# Study Questions on a Binder for a Phage SprT-like Protein

The target is an SprT-like protein from an uncultured Caudovirales phage, and the sequence shown may be only one domain of it. The binder is a 64-residue minibinder.

Target sequence: MRIRIANRTWSLDFVKASEMQSRANWGECDLPTARKPMMTVRRSLAPKAMLNVTVHEMLHACRPELSEEAVKDTADIIATALYKLGARITPPTV

Starting binder sequence: MAKITFLPGESTPEERRAAVIAFLRSLRRDYRRAGDYPQADAVEELIDVFREAEFSNESPEDDQ

Predicted starting complex, target first:
Amino acid sequence: MRIRIANRTWSLDFVKASEMQSRANWGECDLPTARKPMMTVRRSLAPKAMLNVTVHEMLHACRPELSEEAVKDTADIIATALYKLGARITPPTV
Amino acid sequence: MAKITFLPGESTPEERRAAVIAFLRSLRRDYRRAGDYPQADAVEELIDVFREAEFSNESPEDDQ
Repeated sequence: MRIRIANRTWSLDFVKASEMQSRANWGECDLPTARKPMMTVRRSLAPKAMLNVTVHEMLHACRPELSEEAVKDTADIIATALYKLGARITPPTV
Repeated sequence: MAKITFLPGESTPEERRAAVIAFLRSLRRDYRRAGDYPQADAVEELIDVFREAEFSNESPEDDQ
């Protein structure tokens, strides 16, 4: 899936835990210097967790200088509001 | 493009997009008032993401 963030085109992919760089990670985001920047989100997440992790990674892509604490706090706020509104992220089919 | 799907309800997809963007604008304003400018800038980028995202409503299939 392609998303424009910070004047760049990012790939957003939903992957199995084994396809993450670390099996403990629910999400991963490339450094802004990557030639083909990618965000990955674990496909098996529950609906609210998928919203939260996806927003979390997008915040890293938007402002990579933000601390993990700031990203987590902001993602928690946004994902909670979106979930209450009934929003779900639908991964593209393979 | 990211796809945002909403559970069935009375609002149209475009009314739901407007509600999401209005929320994000309010959050951006709160961060700006607090002096948290990097967070506000990140939220501004997210507004653009949700402006471009596909919004749709899930509908239950008719059993008829």

The target's site combines a greasy helical surface, including Met58, Leu59, Cys62, Ile77, Ile78 and Leu82, with strand residues near Ile3 and Arg88. Arg63 adds positive charge. The binder meets it with an N-terminal strand and two helices. Binder Lys3 and Thr5 pair through their backbones with target Thr90 and Arg88, while Phe23, Leu24 and Leu27 cover Ile77 and Ile78.

Every structure and every gain, loss or tie below is computed, not measured. Each mutant is built on the best design so far, and its mutations are judged together.

## 1. Ala2 to Leu, Ile4 to Leu, Gln39 to Ile, Glu44 to Gly

In the binder's N-terminal segment, Ala2 rests on target Met1 and Ile4 lies close to Ala87 and Arg88. On helix 2, Gln39 covers Leu66 and Ala70, while Glu44 has no steady contact. Is this mutant worth pursuing for binding?

Yes, it is predicted to bind better, and it becomes the best design so far. Leu2 now meets target Ile3, and Ile39 covers Leu66 and Thr74. Leu4 stays loosely placed and Gly44 touches nothing. A likely reason is the extra nonpolar surface at 2 and 39, though the four mutations are not separated.

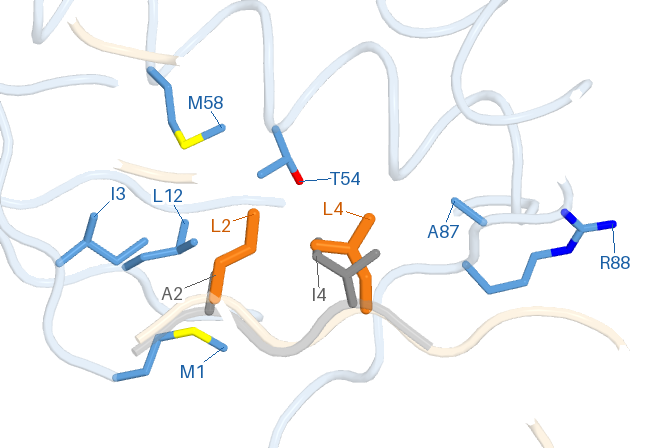
Ala2 to Leu and Ile4 to Leu near target Met1, Ile3, Ala87 and Arg88, with the old side chains gray, the new ones orange and the target's residues blue. Dashes in these pictures mark polar contacts in a single prediction; the text follows the consensus of the predictions, so the two can differ.

## 2. Leu4 to Ile, Leu24 to Met

Leu4, on the strand, sits lightly by target Ala87 and Arg88. Leu24, on helix 1, packs against Ile78. Please excuse the basic question, but what does this pair do to affinity for the target?

It leaves predicted affinity about where it was, so the best design so far stands. Ile4 settles on Ala87, while Met24 touches Ile78 only lightly. Both swaps keep a nonpolar side chain, which may be why little changes.

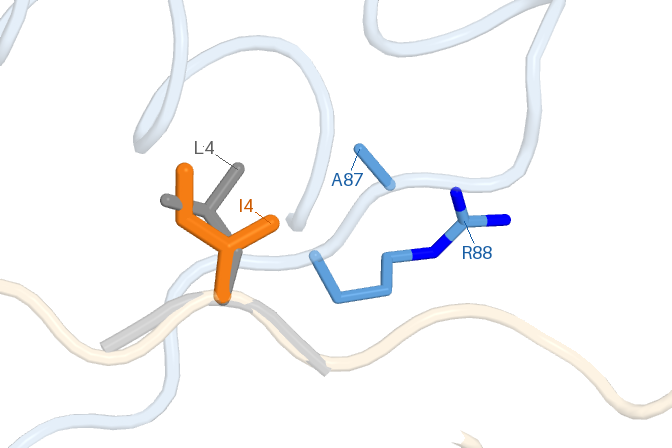
Leu4 to Ile beside target Ala87 and Arg88.

## 3. Leu4 to Asp, Ile39 to His

Leu4 again lies near target Ala87 and Arg88, and Ile39 covers Leu66 and Thr74. Does this mutant bind less well than the best design so far?

Yes, far less well by prediction, and it is set aside. The model gives no reliable placement, so new contacts cannot be described. Perhaps the more polar side chains give up nonpolar contact, but the pair cannot be split.

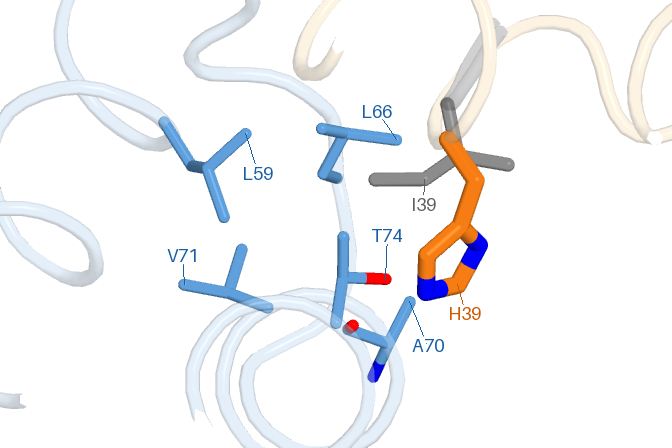
Ile39 to His near target Leu59, Leu66, Ala70 and Thr74, with the mutant laid onto the earlier design's pose.

## 4. Thr5 to Gln, Arg16 to Val, Tyr31 to Leu, Ile39 to Asn

Thr5 pairs through its backbone with target Arg88 and also hydrogen-bonds to Thr90. On helix 1, Arg16 sits near Leu85, and Tyr31 packs on and hydrogen-bonds to Thr74. Ile39 covers Leu66 and Thr74. Is the mutant worth pursuing?

No, it is predicted to bind far worse, and the best design so far is kept. Again the model offers no trustworthy pose. Leu31 cannot supply a side-chain hydrogen bond as Tyr31 does, which may contribute, but four mutations share the result.

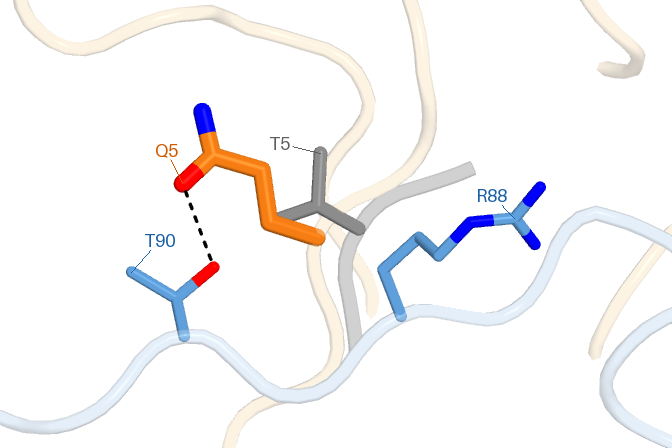
Thr5 to Gln near target Arg88 and Thr90.

## 5. Leu7 to Asp, Ala42 to Tyr

Leu7, in the loop after the strand, packs on target Gly86 and Arg88 and has a backbone pairing with Gly86. Ala42, on helix 2, packs on Arg63. What does this pair do to affinity?

It lowers predicted affinity, so the mutant is not carried forward. Tyr42 gains plenty: packing on Val55, Met58, Leu59 and Cys62, and a hydrogen bond to the backbone of Val55. Asp7, however, loses all steady contact. That loss may outweigh the gains, since Asp lacks leucine's nonpolar surface.

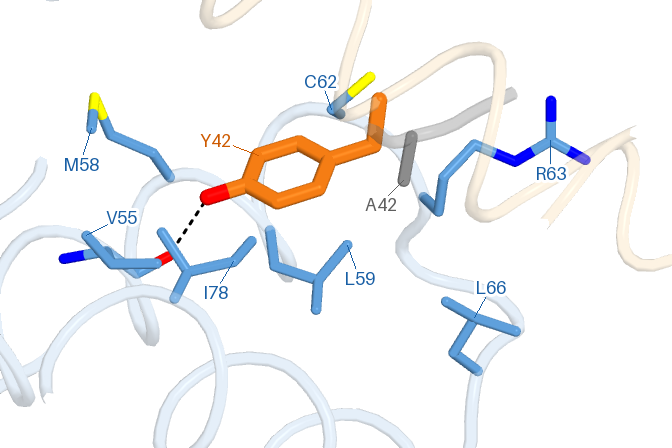
Ala42 to Tyr among target Val55, Met58, Leu59, Cys62 and Arg63.

## 6. Leu2 to Ala, Ile39 to Gln

Leu2 packs on target Ile3, and Ile39 on Leu66 and Thr74. Does the mutant bind less well than the best design so far?

Yes, the prediction is worse, and the best design so far remains. Ala2 shifts to Met1, while Gln39 covers Leu66 and Ala70. These are the contacts the starting residues made. Less nonpolar surface at both positions is a plausible cause, with no way to divide the blame.

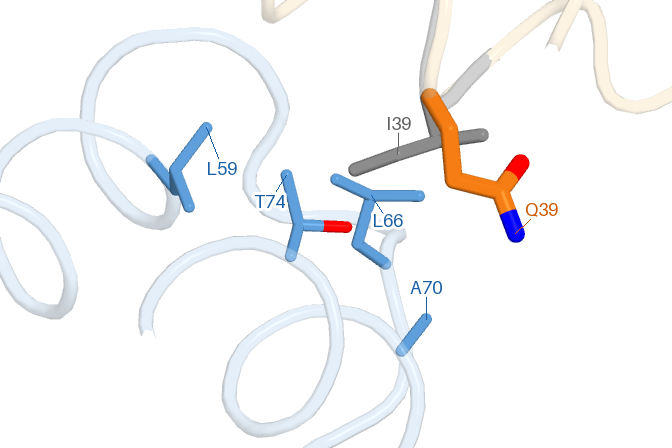
Ile39 to Gln near target Leu59, Leu66, Ala70 and Thr74.

## 7. Phe6 to Tyr, Asp41 to Glu

Phe6, on the strand, packs on target Leu85, Gly86 and Ala87. Asp41, on helix 2, forms a salt bridge with Arg63. Is this mutant worth pursuing for binding?

No, it is predicted to bind worse, and it is dropped. Yet Tyr6 keeps all three neighbors and Glu41 keeps the salt bridge. The contacts do not explain the loss; the polar hydroxyl that Tyr brings to a largely nonpolar spot is one possibility.

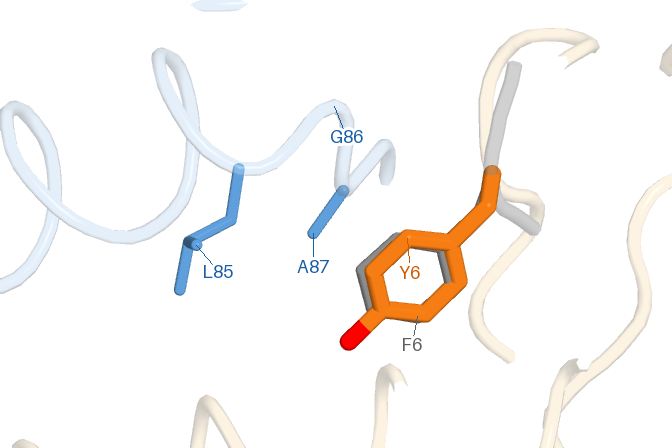
Phe6 to Tyr against target Leu85, Gly86 and Ala87.

## 8. Leu7 to Asp, Glu15 to Gly, Val20 to Ile, Gln64 to Glu

Leu7 packs on target Gly86 and Arg88 and pairs with Gly86. Val20, on helix 1, packs on Leu82. Glu15 and Gln64 have no steady contact. What do these mutations do to affinity?

Together they reduce it, by prediction, and the best design so far is unchanged. Asp7 only grazes Gly86, while Ile20 still packs on Leu82. Arg16 gains a hydrogen bond to the backbone of Leu85. The weakened contact at 7 is the clearest likely cost, as Asp again replaces a nonpolar side chain.

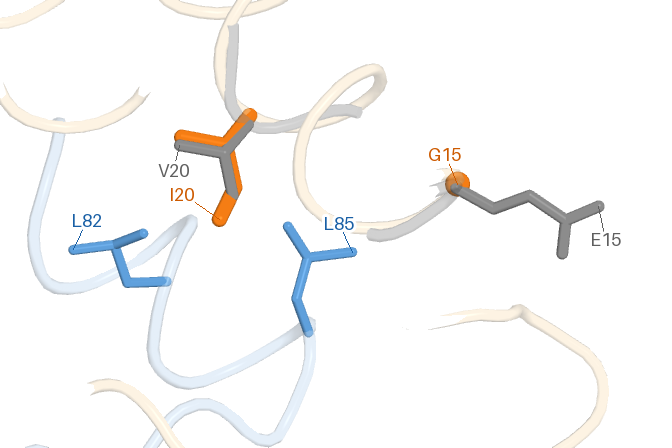
Val20 to Ile and Glu15 to Gly near target Leu82 and Leu85.

## 9. Val43 to Leu, Phe50 to Ile

Val43, on helix 2, lies lightly against target Thr74. Phe50, farther along, packs on Leu82. Does this mutant bind less well than the best design so far?

No, about equally well by prediction, so there is no reason to replace the best design so far. Leu43 lightly reaches Leu59, Thr74 and Ile78, but Ile50 loses its steady contact. The larger side chain at 43 may compensate for the smaller one at 50.

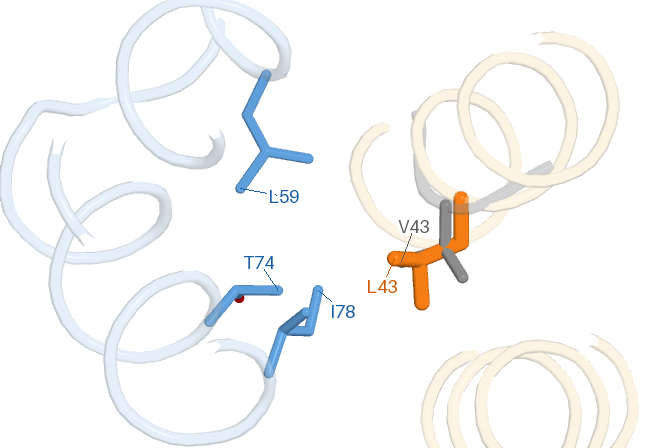
Val43 to Leu near target Leu59, Thr74 and Ile78.

## 10. Glu45 to Gln, Val49 to Arg

Both residues are on helix 2. Glu45 packs on target Cys62 and hydrogen-bonds to the backbone of Ala6; Val49 packs on Ile3 and Ile5. Is this mutant worth pursuing?

Yes, it is predicted to bind better and becomes the best design so far. Gln45 keeps its contacts and adds a hydrogen bond to the backbone of Cys62. Arg49 packs on Ile3, Arg4 and Met58 and hydrogen-bonds to the backbone of Arg4. The added polar contacts probably help, though neither mutation is tested alone.

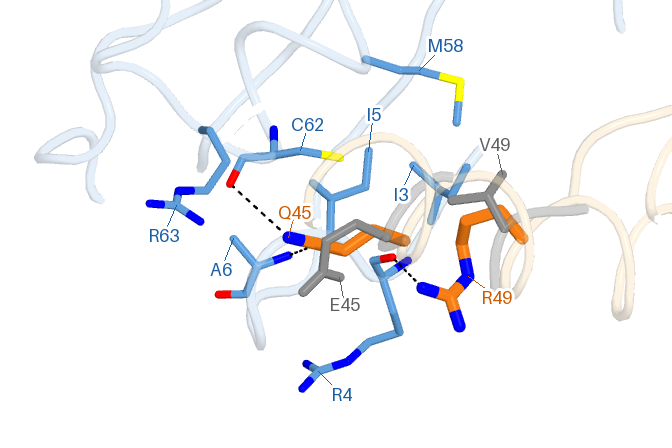
Val49 to Arg and Glu45 to Gln near target Ile3, Arg4, Ala6, Met58 and Cys62.

## 11. Leu24 to Arg, Gln45 to Lys

Leu24 packs on target Ile78. Gln45 packs on Cys62 and hydrogen-bonds to the backbones of Ala6 and Cys62. What does this pair do to affinity?

It is predicted to cut affinity sharply, so the best design so far stays. Arg24 has no steady contact, and Lys45 keeps only light touches with Cys62 and Arg63. Charge is a reasonable suspect: Arg24 faces a greasy patch, and Lys45 sits near a like-charged arginine.

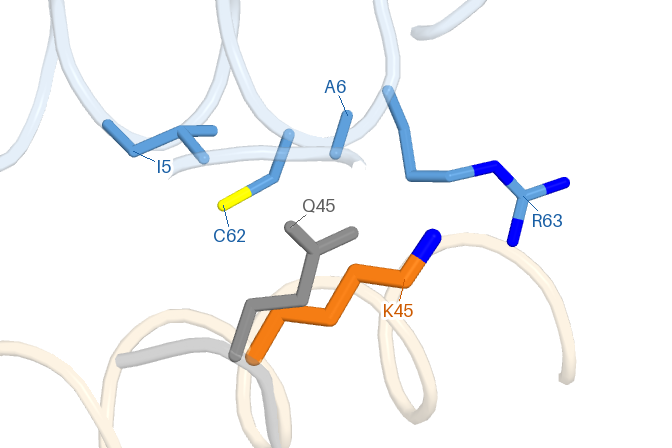
Gln45 to Lys near target Ile5, Ala6, Cys62 and Arg63.

## 12. Ala19 to Val, Leu46 to Ile

Ala19, on helix 1, has no steady contact. Leu46, on helix 2, packs on target Met58 and Leu59. Does this mutant bind less well than the best design so far?

No, it is predicted to bind better, and it takes over as the best design so far. Val19 now packs on Leu85, while Ile46 keeps Leu59 but loses Met58. The new nonpolar contact at 19 may help, but the effect of Ile46 is not isolated.

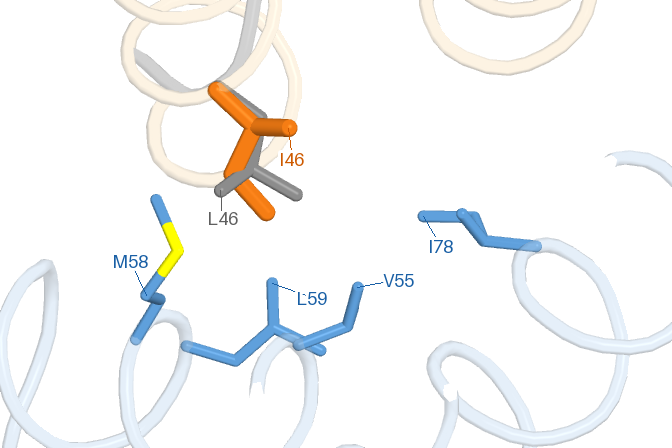
Leu46 to Ile near target Val55, Met58, Leu59 and Ile78.

## 13. Leu4 to Lys, Phe23 to Ile, Leu27 to Met, Pro38 to Leu

Leu4 sits by target Ala87 and Arg88. On helix 1, Phe23 packs on Ile77, Ile78 and Ala81, and Leu27 on Ile77 and Ile78. Pro38 begins helix 2 against Arg63. Is the mutant worth pursuing?

No, the prediction is far worse, and the best design so far is retained. No dependable pose emerges to show new contacts. Losing the aromatic ring at 23 and placing Lys4 near Arg88 may both hurt, but the four mutations are inseparable.

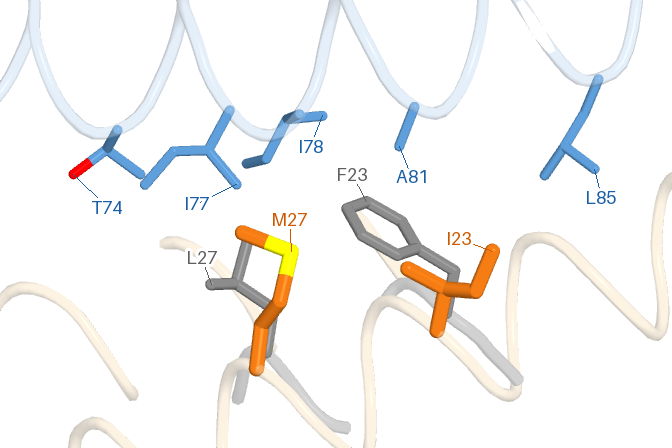
Leu27 to Met and Phe23 to Ile near target Thr74, Ile77, Ile78 and Ala81.

## 14. Val20 to Met, Tyr37 to Glu

Val20 packs on target Leu82, and Tyr37, at the start of helix 2, lies lightly near Arg63. What does this pair do to affinity?

Predicted affinity falls steeply, and the best design so far holds. Met20 still packs on Leu82 and Glu37 stays near Arg63. Elsewhere, Phe6 loses Leu85 and Gly86, and Phe23 loses Ile78. Why these swaps should disturb those residues is not clear from the contacts.

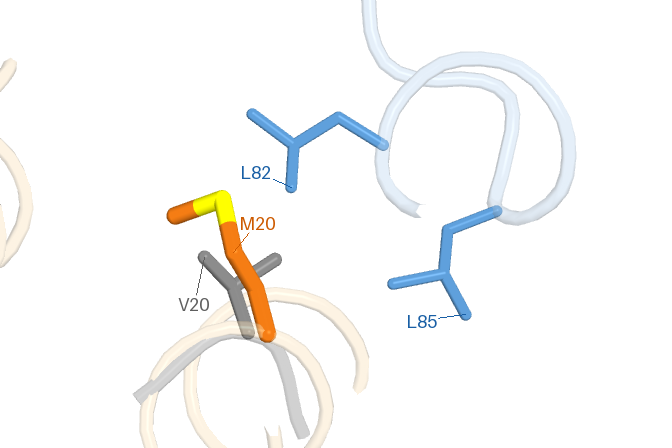
Val20 to Met near target Leu82 and Leu85.

## 15. Lys3 to Arg, Val43 to Gly

Lys3 pairs through its backbone with target Thr90. Val43 lies lightly against Leu59 and Thr74. Does the mutant bind less well than the best design so far?

Yes, it is predicted to bind less well and is not adopted. Arg3 keeps the backbone pairing, but Gly43 has no steady contact, and Leu2 loses Ile3. Removing the side chain at 43 may cost some nonpolar contact.

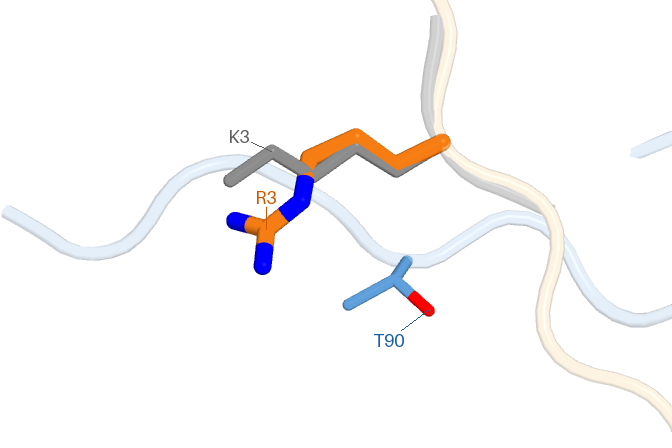
Lys3 to Arg beside target Thr90.

## 16. Phe6 to Trp, Leu24 to Ala

Phe6 packs on target Leu85, Gly86 and Ala87; Leu24 packs on Ile78. Is this mutant worth pursuing for binding?

No, it is predicted to bind far worse, leaving the best design so far in place. Trp6 keeps all three contacts, but Ala24 loses Ile78. Phe23 also loses Ile78, and Tyr31 no longer packs on Thr74. Ala24 is probably too small to fill the space, though Trp6 may share the cost.

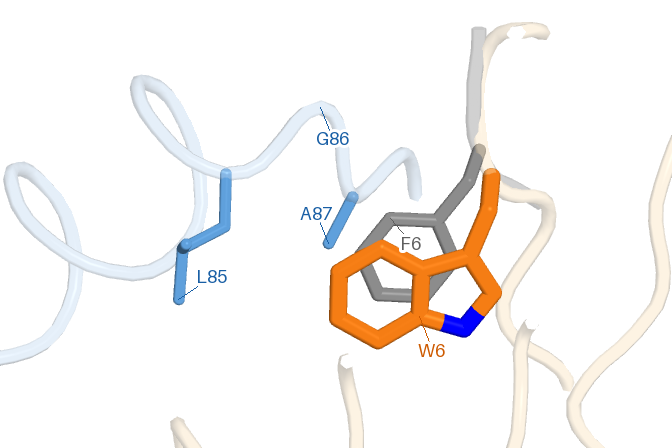
Phe6 to Trp against target Leu85, Gly86 and Ala87.

## 17. Thr5 to Ser, Phe23 to Trp, Leu24 to Phe, Arg49 to Lys

Thr5 bonds with target Arg88 and Thr90. Phe23 packs on Ile77, Ile78 and Ala81, and Leu24 on Ile78. Arg49 packs on Ile3, Arg4 and Met58 and hydrogen-bonds to the backbone of Arg4. What do these mutations do to affinity?

They reduce it, by prediction, so the best design so far carries on. Ser5 and Trp23 keep their contacts, and Phe24 adds Leu82. Lys49 keeps its hydrogen bond but no longer packs on Arg4, and Leu7 loses its pairing with Gly86. The bulkier side chains at 23 and 24 may crowd the site, but this is uncertain.

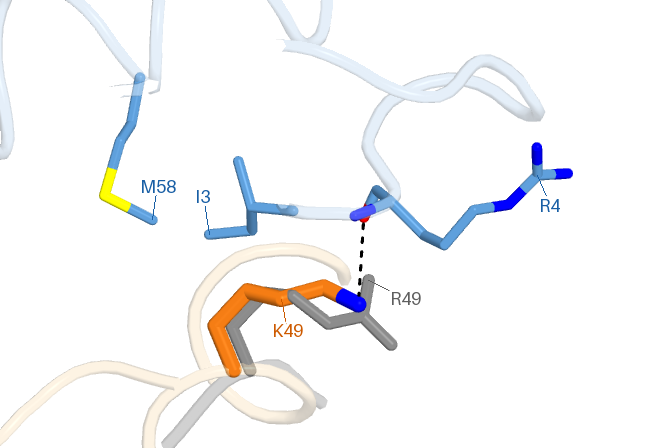
Arg49 to Lys near target Ile3, Arg4 and Met58.

## 18. Lys3 to Phe, Phe50 to Leu

Lys3 pairs through its backbone with target Thr90, and Phe50 packs on Leu82. Does the mutant bind less well than the best design so far?

Yes, far less well by prediction, and it is rejected. Phe3 keeps the pairing, while Leu50 loses steady contact. Ile50 lost the same contact in the ninth mutant without a predicted penalty, so that alone is a weak explanation. Leu2 also loses Ile3 and Met58, and the cause remains open.

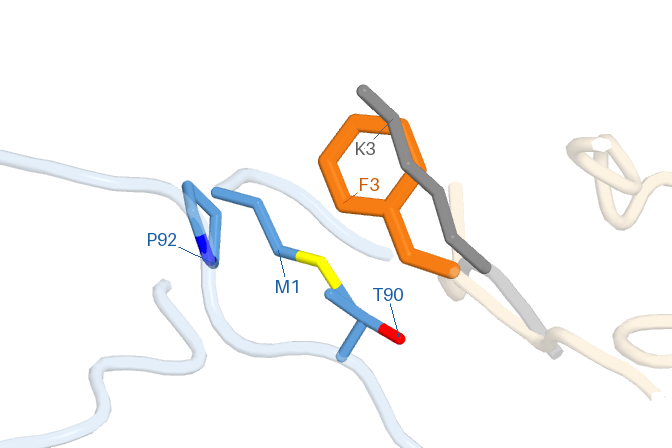
Lys3 to Phe near target Met1, Thr90 and Pro92.

## 19. Leu2 to Ala, Arg49 to Phe

Leu2 packs on target Met1, Ile3 and Met58. Arg49 packs on Ile3, Arg4 and Met58 and hydrogen-bonds to the backbone of Arg4. Is this mutant worth pursuing?

No, it is predicted to bind far worse, and the best design so far is kept. Ala2 moves to Phe14, and Phe49 keeps Ile3 and Met58 but loses Arg4. Phe6 loses Leu85 and Gly86. The smaller residue at 2 and the missing polar group at 49 are both plausible causes.

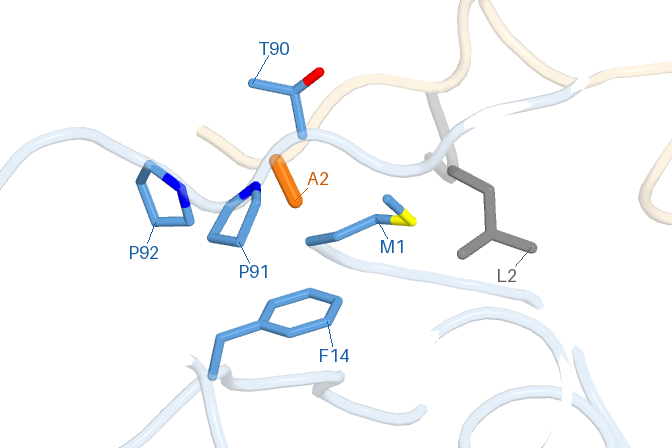
Leu2 to Ala near target Met1, Phe14, Thr90 and Pro91, with the old binder laid onto the new pose.

## What does this target want from a binder?

The overall best is the twelfth mutant, predicted to bind far better than the starting design.

Final binder sequence: MLKLTFLPGESTPEERRAVVIAFLRSLRRDYRRAGDYPIADAVGQIIDRFREAEFSNESPEDDQ

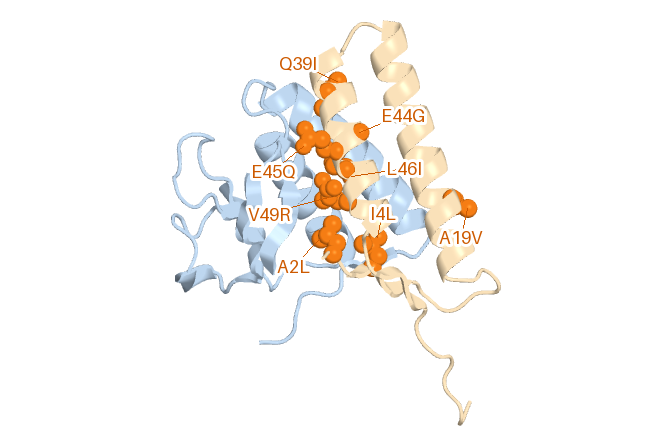
The whole final complex, with the target pale blue, the binder pale orange and the side chains that differ from the start shown as orange spheres.

Because every mutant combines mutations, these lessons are tendencies in the predictions, not proven single effects.

On the strand side, the predictions favor Leu2 over Ala, a nonpolar residue at 4, Phe6 over Tyr or Trp, and Leu7 over Asp. The backbone pairings of Lys3 and Thr5 belong to this edge, but keeping them does not guarantee a good result.

On helix 1, they favor nonpolar side chains facing the target's Ile77, Ile78, Leu82 and Leu85: Val19, Val20, Phe23, Leu24 and Leu27. Position 24 tolerates Met in one neutral pair, whereas Arg and Ala appear in much weaker mutants. Tyr31 adds a hydrogen bond to Thr74.

On helix 2, Ile39 is favored over Gln, His or Asn. Asp41 supplies negative charge for Arg63, Gln45 offers uncharged polarity near Ala6 and Cys62, and Arg49 joins nonpolar packing to a hydrogen bond at Arg4. Phe50 touches Leu82, but its importance is unsettled.

What to avoid, then, is charge against the greasy helices, lost nonpolar surface at 2, 7 and 39, and the assumption that bigger is better. Mutants with larger aromatics at 6, 23 or 42 keep or gain contacts there and still score no improvement in predicted binding.